# Tuning an antibody Fv against dihydrolipoamide acyltransferase

The target was dihydrolipoamide acyltransferase from an unclassified Mycobacterium.

Target sequence: MPFVYKIKIPKLGMAVEAATLSAWLVEDGQTIAAGEPLYVAATDKVDQEITSPVSGVVKLIGVVEENYPAGTLIAEITAQ

Starting antibody, numbered sequentially along each chain: VH: QVQLQESGPGLVAPSQSLSITCTVSGFSLTSYRVNWVRQPPGKGLEWLGMITIRGKTKYNSALKSRLSISKDNSKSQVFLKMNSLHTDDTARYYCARVKLLSMDYWGQGTTLTVSS VL: DIVLTQSPASLSASVGETVTITCRASGNNRRNLAWYQQKQGKSPQLLVYYAKRLADGVPSRFSGSGSGTQYSLKINSLQPDDFGSYYCQHEKSGLWTFGGGTKLEIK

All structures and binding effects here were computed rather than measured, and may be mistaken.

## Trial 1

Heavy Arg54Val replaced a CDR-H2 arginine that formed a salt bridge with target Glu66. The replacement was predicted to be highly unfavorable for binding. No reliable pose emerged, plausibly because short, uncharged valine could not pair with the glutamate. The starting design remained the current lead.

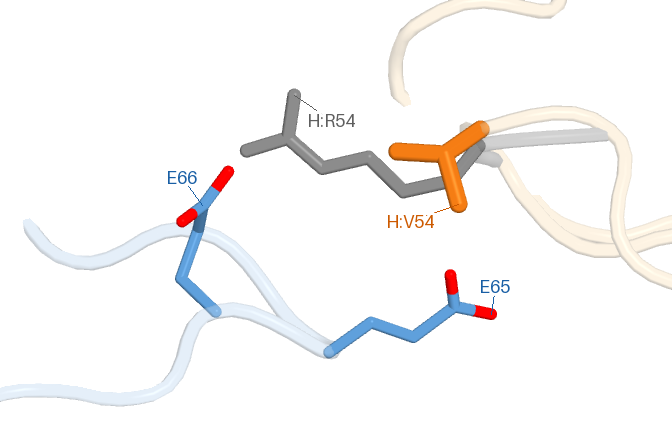
Heavy Arg54Val overlaid on the earlier pose, with the old side chain gray, the new one orange, and target Glu65 and Glu66 blue. Dashes in these pictures mark polar contacts in a single prediction; the description keeps to bonds found in a majority of the models.

## Trial 2

Heavy Lys99Val changed a CDR-H3 lysine that lay against target Glu27 and paired with its charge. The bottom line was poorer predicted binding. The variant's placement was uncertain, but losing that salt bridge was the likely cost.

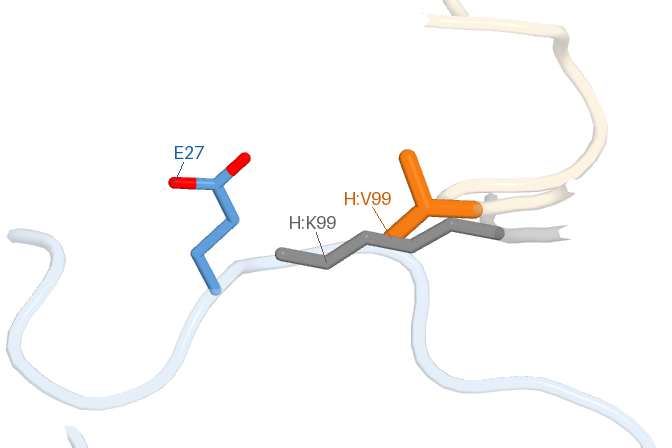
Heavy Lys99Val beside target Glu27.

## Trial 3

Heavy Thr52Asn altered a CDR-H2 threonine resting against target Glu65. Predicted affinity was diminished versus the current lead. The new contacts could not be established; asparagine's longer, more polar side chain may have fitted less well than compact threonine.

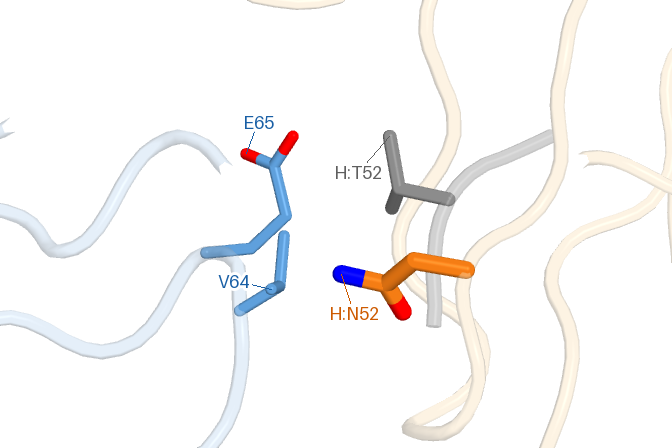
Heavy Thr52Asn with target Val64 and Glu65.

## Trial 4

Heavy Arg54His put an imidazole ring in place of the arginine paired with target Glu66. What it did, basically, was reduce predicted binding. No dependable pose was found. Histidine is shorter and mostly uncharged at neutral pH, so it was probably a weaker partner for the carboxylate.

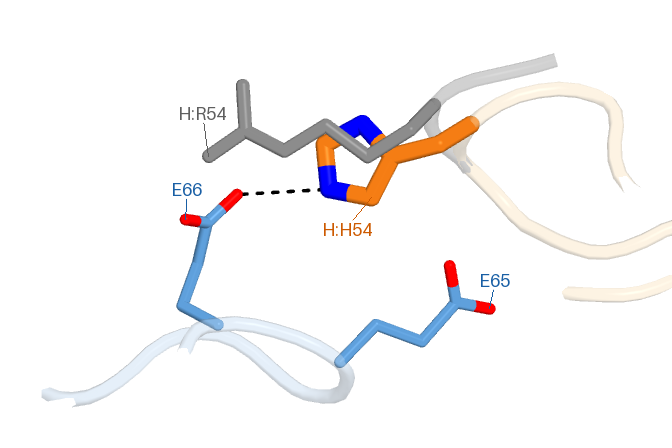
Heavy Arg54His near target Glu65 and Glu66.

## Trial 5

Light Tyr49Ser changed a framework tyrosine that only grazed target Leu25. In this binder, the replacement sharply reduced modelled binding and left the pose unresolved. So slight a contact did not explain the result, though the ring may have supported neighboring binding loops.

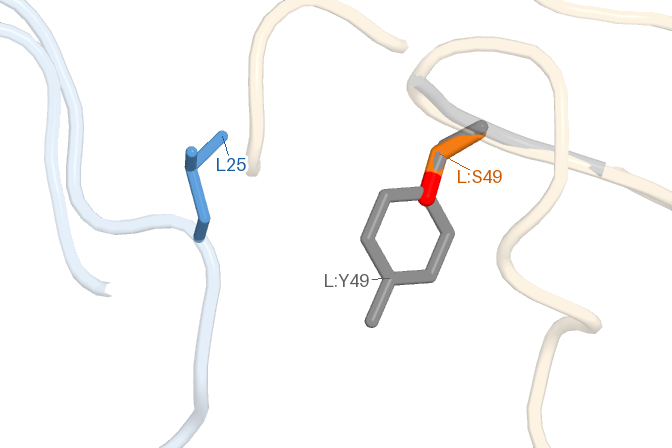
Light Tyr49Ser superimposed on the earlier pose, next to target Leu25.

## Trial 6

Heavy Leu100Phe enlarged a CDR-H3 leucine that touched target Leu25 and Val26. It was predicted to be highly favorable for binding and entered the current lead.

Phenylalanine kept both contacts and also reached target Trp24 and Glu27, while heavy Lys99 stopped packing against that glutamate. The broad, flat ring probably covered this largely hydrophobic stretch more completely than leucine had.

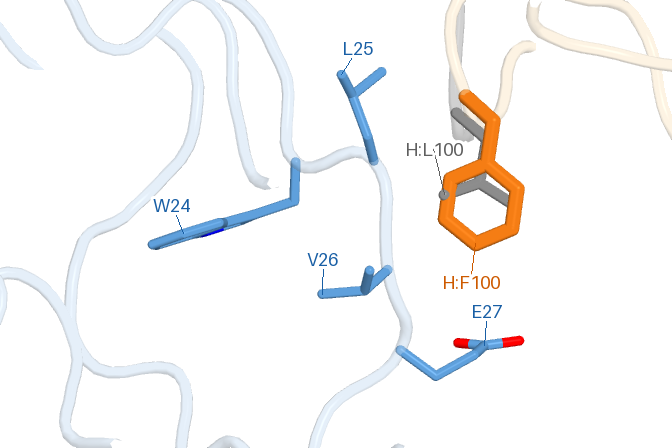
Heavy Leu100Phe with target Trp24, Leu25, Val26 and Glu27.

## Trial 7

Heavy Arg54Ile replaced an arginine that now hydrogen-bonded to target Glu65 through the backbone, besides pairing with target Glu66. The bottom line was much poorer computed binding. The variant could not be placed with confidence. Like valine, isoleucine is branched and nonpolar, and presumably offered little to this acidic patch.

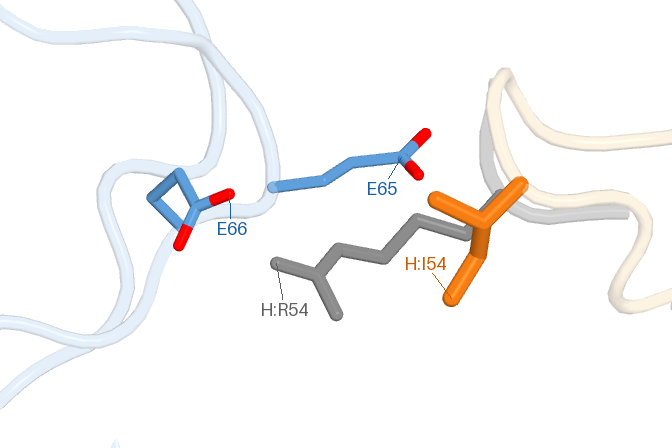
Heavy Arg54Ile laid onto the earlier pose, near target Glu65 and Glu66.

## Trial 8

Heavy Arg54Lys exchanged the same arginine, with its backbone hydrogen bond to target Glu65 and salt bridge to target Glu66. Predicted affinity improved over the current lead, and the replacement was carried forward with heavy Leu100Phe.

Lysine preserved both interactions. Together with the valine, histidine and isoleucine results, this suggested that positive charge mattered here. The contacts did not explain why lysine outperformed arginine.

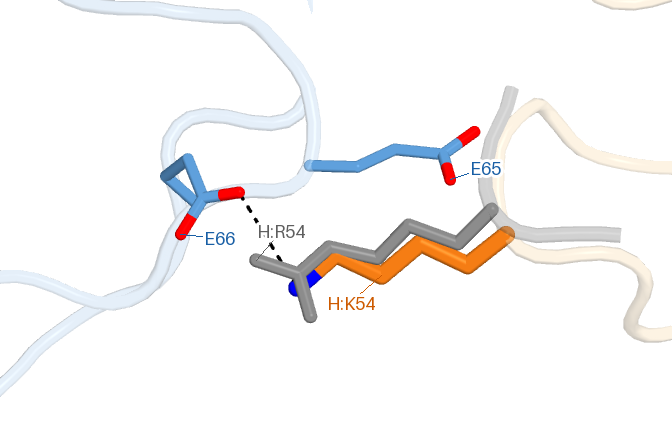
Heavy Arg54Lys beside target Glu65 and Glu66.

## Trial 9

This trial combined heavy Phe100Trp + heavy Leu101Phe + light Ser93Ala. The original phenylalanine covered target Trp24 through Glu27, the leucine touched target Ala23 and Leu25, and the CDR-L3 serine hydrogen-bonded to target Asp47. What the combination did, basically, was greatly reduce predicted binding.

No trustworthy pose resulted. Two enlarged neighbors may have crowded CDR-H3, and alanine lacked serine's hydroxyl, but these effects could not be separated.

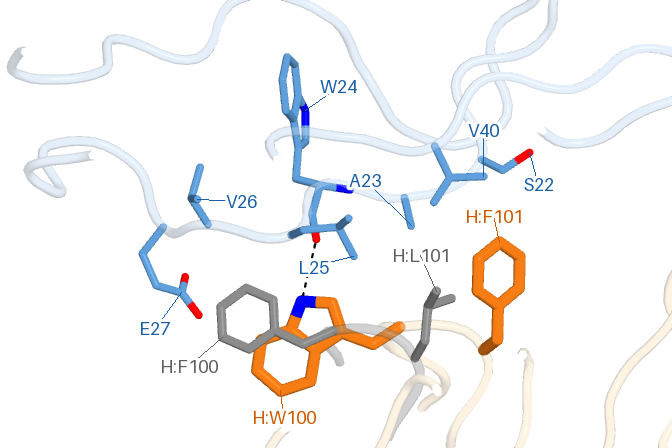
Heavy Phe100Trp + heavy Leu101Phe with target Ser22 through Glu27 and Val40.

## Trial 10

Heavy Arg33Met changed a CDR-H1 arginine that lay against target Glu65, formed a salt bridge with it, and hydrogen-bonded to the backbone of target Ser22. In this binder, the replacement reduced predicted binding and was set aside.

Methionine packed against target Val64 and Glu65. Heavy Thr52 gained contact with target Glu65, and heavy Ile53 and Lys54 with target Val63, but heavy Ile53 lost its hold on target Val64 and Glu65, including a backbone hydrogen bond. The new packing apparently could not make up for leaving target Glu65 and Ser22 without their polar partner.

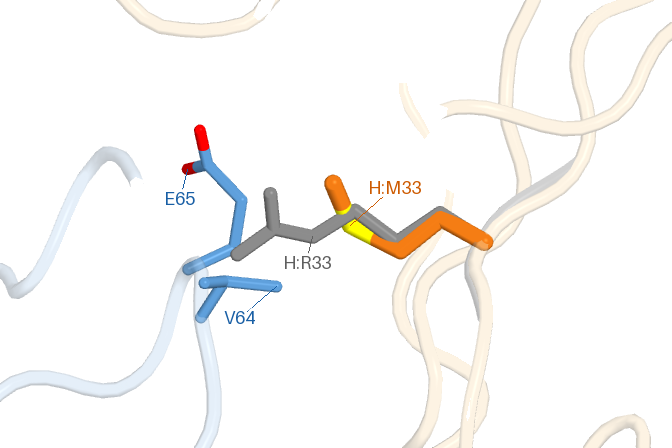
Heavy Arg33Met with target Val64 and Glu65, the old binder overlaid on the new pose.

## Trial 11

Light Glu91Lys reversed the charge of a CDR-L3 residue that had no consistent contact with the target. It was predicted to be strongly unfavorable for binding. With no reliable pose, contacts offered no explanation. One possibility was that the added positive charge was repelled by nearby basic residues, such as heavy Arg33.

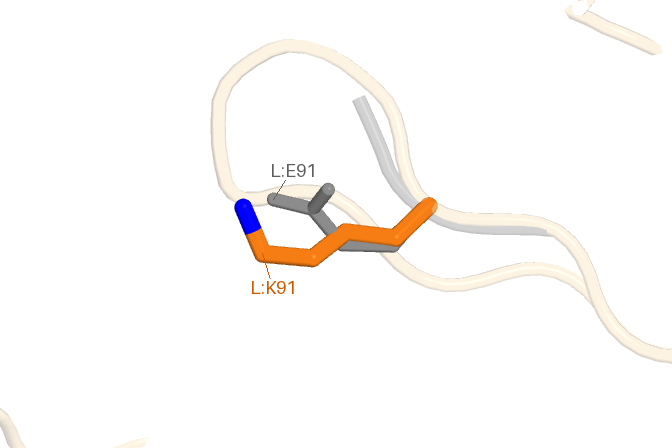
Light Glu91Lys laid onto the earlier pose, with no target residue close enough to draw.

## Trial 12

Heavy Phe100Leu returned to leucine where phenylalanine spanned target Trp24 through Glu27. The bottom line was far poorer modelled binding.

Leucine reached only target Leu25 and Val26. Elsewhere, light Arg31 lost contact with target Pro37, light Lys52 its salt bridge with target Glu36, and light Ser93 its hydrogen bond with target Asp47. The ring therefore seemed to steady the interface beyond its own neighbors.

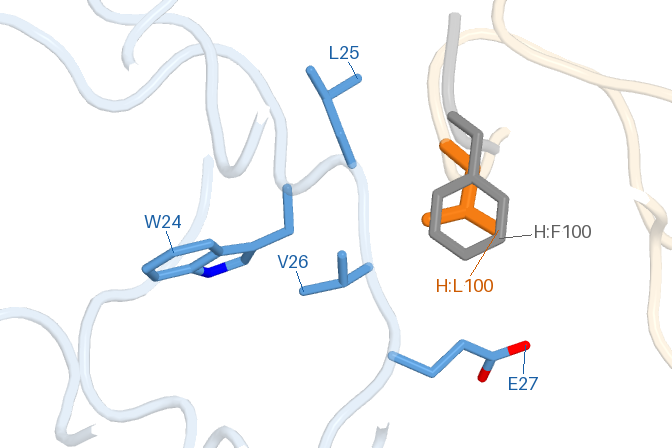
Heavy Phe100Leu with target Trp24, Leu25, Val26 and Glu27.

## Trial 13

This trial made light Arg30Tyr + light Tyr50Phe + light Ser93Tyr. The arginine brushed target Gln48 and Glu49, and the serine hydrogen-bonded to target Asp47. Light Tyr50 rested against target Leu25, Pro37 and Glu49, hydrogen-bonding to the last. Predicted affinity was greatly diminished versus the current lead.

The binding geometry was unresolved. Removing the hydroxyl of light Tyr50 may have cost its hydrogen bond, although either new tyrosine could also have contributed.

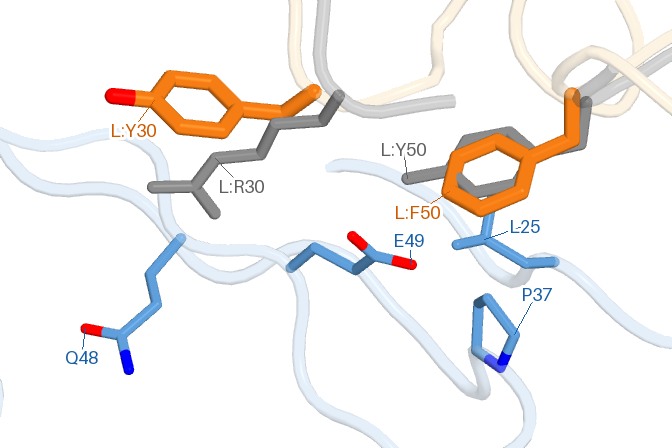
Light Tyr50Phe + light Arg30Tyr with target Leu25, Pro37, Gln48 and Glu49.

## Trial 14

Next came heavy Arg33Ile + heavy Lys54Glu + light Tyr50Phe. The arginine engaged target Ser22 and Glu65, the lysine target Glu65 and Glu66, and the tyrosine target Leu25, Pro37 and Glu49. In essence, the set steeply reduced computed binding.

No convincing pose appeared. Removing two salt bridges and placing an acid near target Glu66 probably spoiled the charge match, though no single replacement could be blamed.

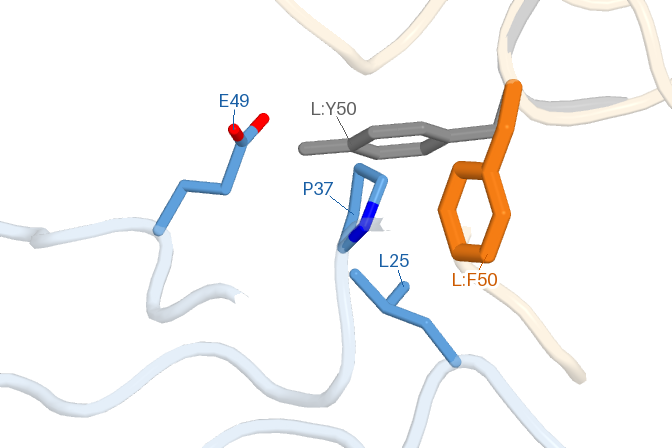
Light Tyr50Phe overlaid on the earlier pose, with target Leu25, Pro37 and Glu49.

## Trial 15

Heavy Lys54Asn + heavy Lys99Arg + heavy Phe100Leu changed the lysines paired with target Glu66 and Glu27, respectively, and the ring over target Trp24 through Glu27. In this binder, the combination greatly reduced predicted binding.

Its contacts remained uncertain. The leucine had already been costly alone, and neutral asparagine likely added to the loss. The arginine's own effect was unknown.

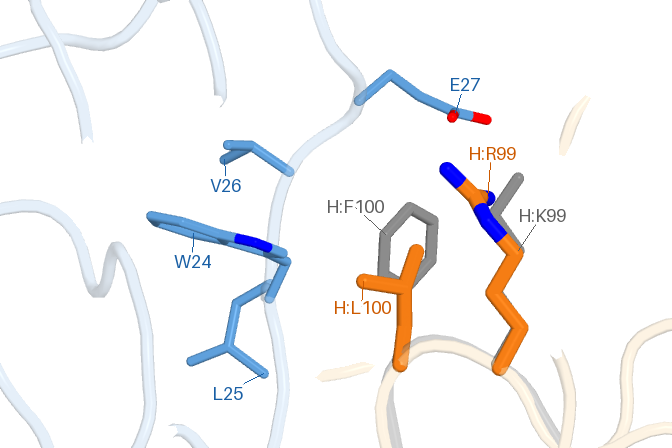
Heavy Phe100Leu + heavy Lys99Arg laid onto the earlier pose, with target Trp24 through Glu27.

## Trial 16

Light Arg53Lys replaced a CDR-L2 arginine that hydrogen-bonded to the backbone of target Leu25 and Pro37 and formed a salt bridge with target Glu36. It was predicted to be very unfavorable for binding.

The variant had no well-defined pose despite keeping its charge. Arginine's flat guanidinium group can donate hydrogen bonds across a wider span than lysine's single amine, which probably mattered here.

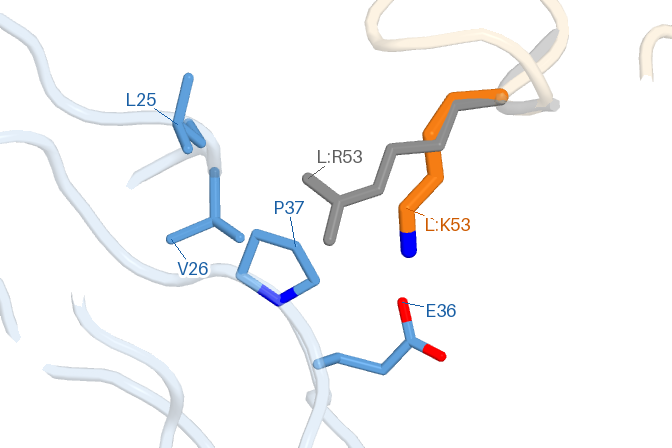
Light Arg53Lys superimposed on the earlier pose, with target Leu25, Val26, Glu36 and Pro37.

## Trial 17

This trial combined light Arg30Lys + light Tyr50Pro + light Arg53Phe. The old residues respectively skimmed target Gln48 and Glu49, lay against target Leu25, Pro37 and Glu49, and bonded to target Leu25, Glu36 and Pro37. The bottom line was much poorer predicted binding.

No pose could be trusted. Proline may have distorted CDR-L2, and phenylalanine could not supply arginine's polar bonds, but their individual shares were unclear.

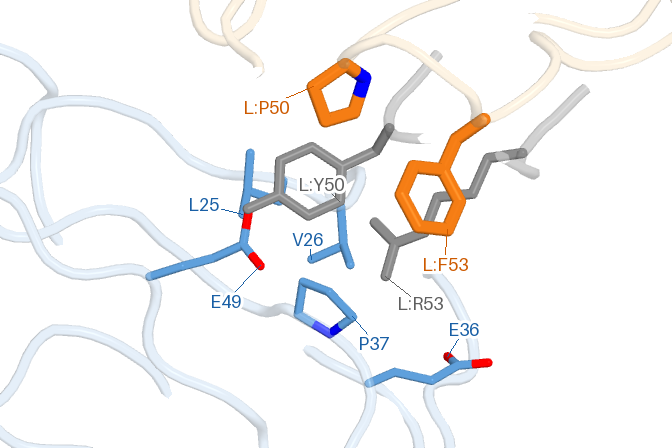
Light Arg53Phe + light Tyr50Pro with target Leu25, Val26, Glu36, Pro37 and Glu49.

## Trial 18

This trial made heavy Arg33Met + light Glu91Lys + light Ser93Phe. The arginine held target Glu65 and the backbone of target Ser22, the glutamate had no steady target partner, and the serine hydrogen-bonded to target Asp47. Predicted affinity improved over the current lead, and all three replacements were kept.

Light Lys91 took over the salt bridge to target Glu65 and the hydrogen bond to target Ser22. Heavy Met33 packed against target Val64 and Glu65, and light Phe93 against target Asp44, Lys45 and Val46. Heavy Met50 and Thr52 gained contact with target Glu65, while heavy Ile53 shifted from target Val64 and Glu65 to Val63, losing its backbone hydrogen bond.

The methionine and lysine had each been unfavorable alone. Together they may have handed one job between chains, with one vacating a charged site and the other filling it. The phenylalanine was never tried alone, so the credit belonged to the set.

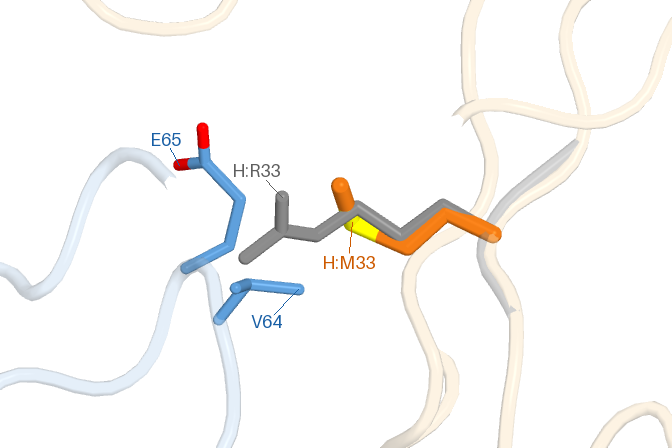
Heavy Arg33Met beside target Val64 and Glu65, with the old binder laid onto the new pose.

## The best design and what the predictions favored

The best design came from trial 18: VH: QVQLQESGPGLVAPSQSLSITCTVSGFSLTSYMVNWVRQPPGKGLEWLGMITIKGKTKYNSALKSRLSISKDNSKSQVFLKMNSLHTDDTARYYCARVKFLSMDYWGQGTTLTVSS VL: DIVLTQSPASLSASVGETVTITCRASGNNRRNLAWYQQKQGKSPQLLVYYAKRLADGVPSRFSGSGSGTQYSLKINSLQPDDFGSYYCQHKKFGLWTFGGGTKLEIK

It carried heavy Arg33Met + heavy Arg54Lys + heavy Leu100Phe + light Glu91Lys + light Ser93Phe. Its interface was modelled with confidence, and it was predicted to bind far better than the starting antibody.

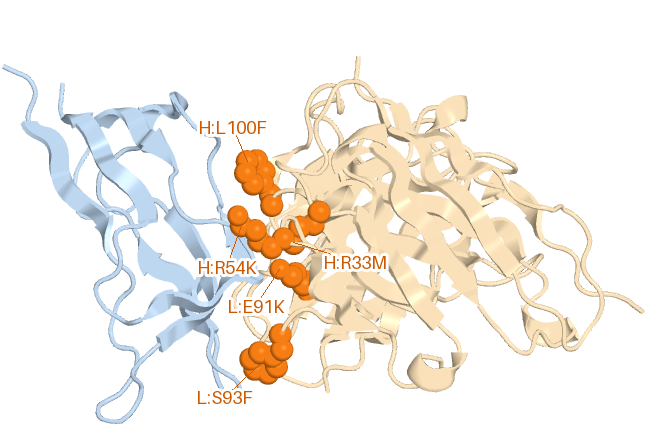
The whole final complex, with the target pale blue, the binder pale orange, and side chains that differ from the start as orange spheres.

The predictions favored a hydrophobic center bordered by positive charges. At the center, phenylalanine at heavy position 100 covered target Trp24 through Glu27 and gave the clearest single gain. Beside it, heavy Leu101 touched target Ala23, and light Tyr50 met target Leu25, Pro37 and Glu49. Heavy Met33 and light Phe93 added packing farther out.

Around that center, heavy Lys99 paired with target Glu27, light Arg31 with target Glu49, and light Lys91 with target Glu65. Lysine was the best residue tried at heavy position 54, although in the final model it packed against target Val63 and Glu66 while heavy Lys56 supplied the salt bridge. Light position 53, which bonded to the target backbone, favored arginine over lysine.

The predictions argued against uncharged residues at heavy positions 54 and 99, asparagine for heavy Thr52, and shrinking heavy Phe100 or light Tyr49. They also disfavored changing heavy Arg33 or light Glu91 alone, suggesting that target Glu65 was best served by one well-placed positive partner.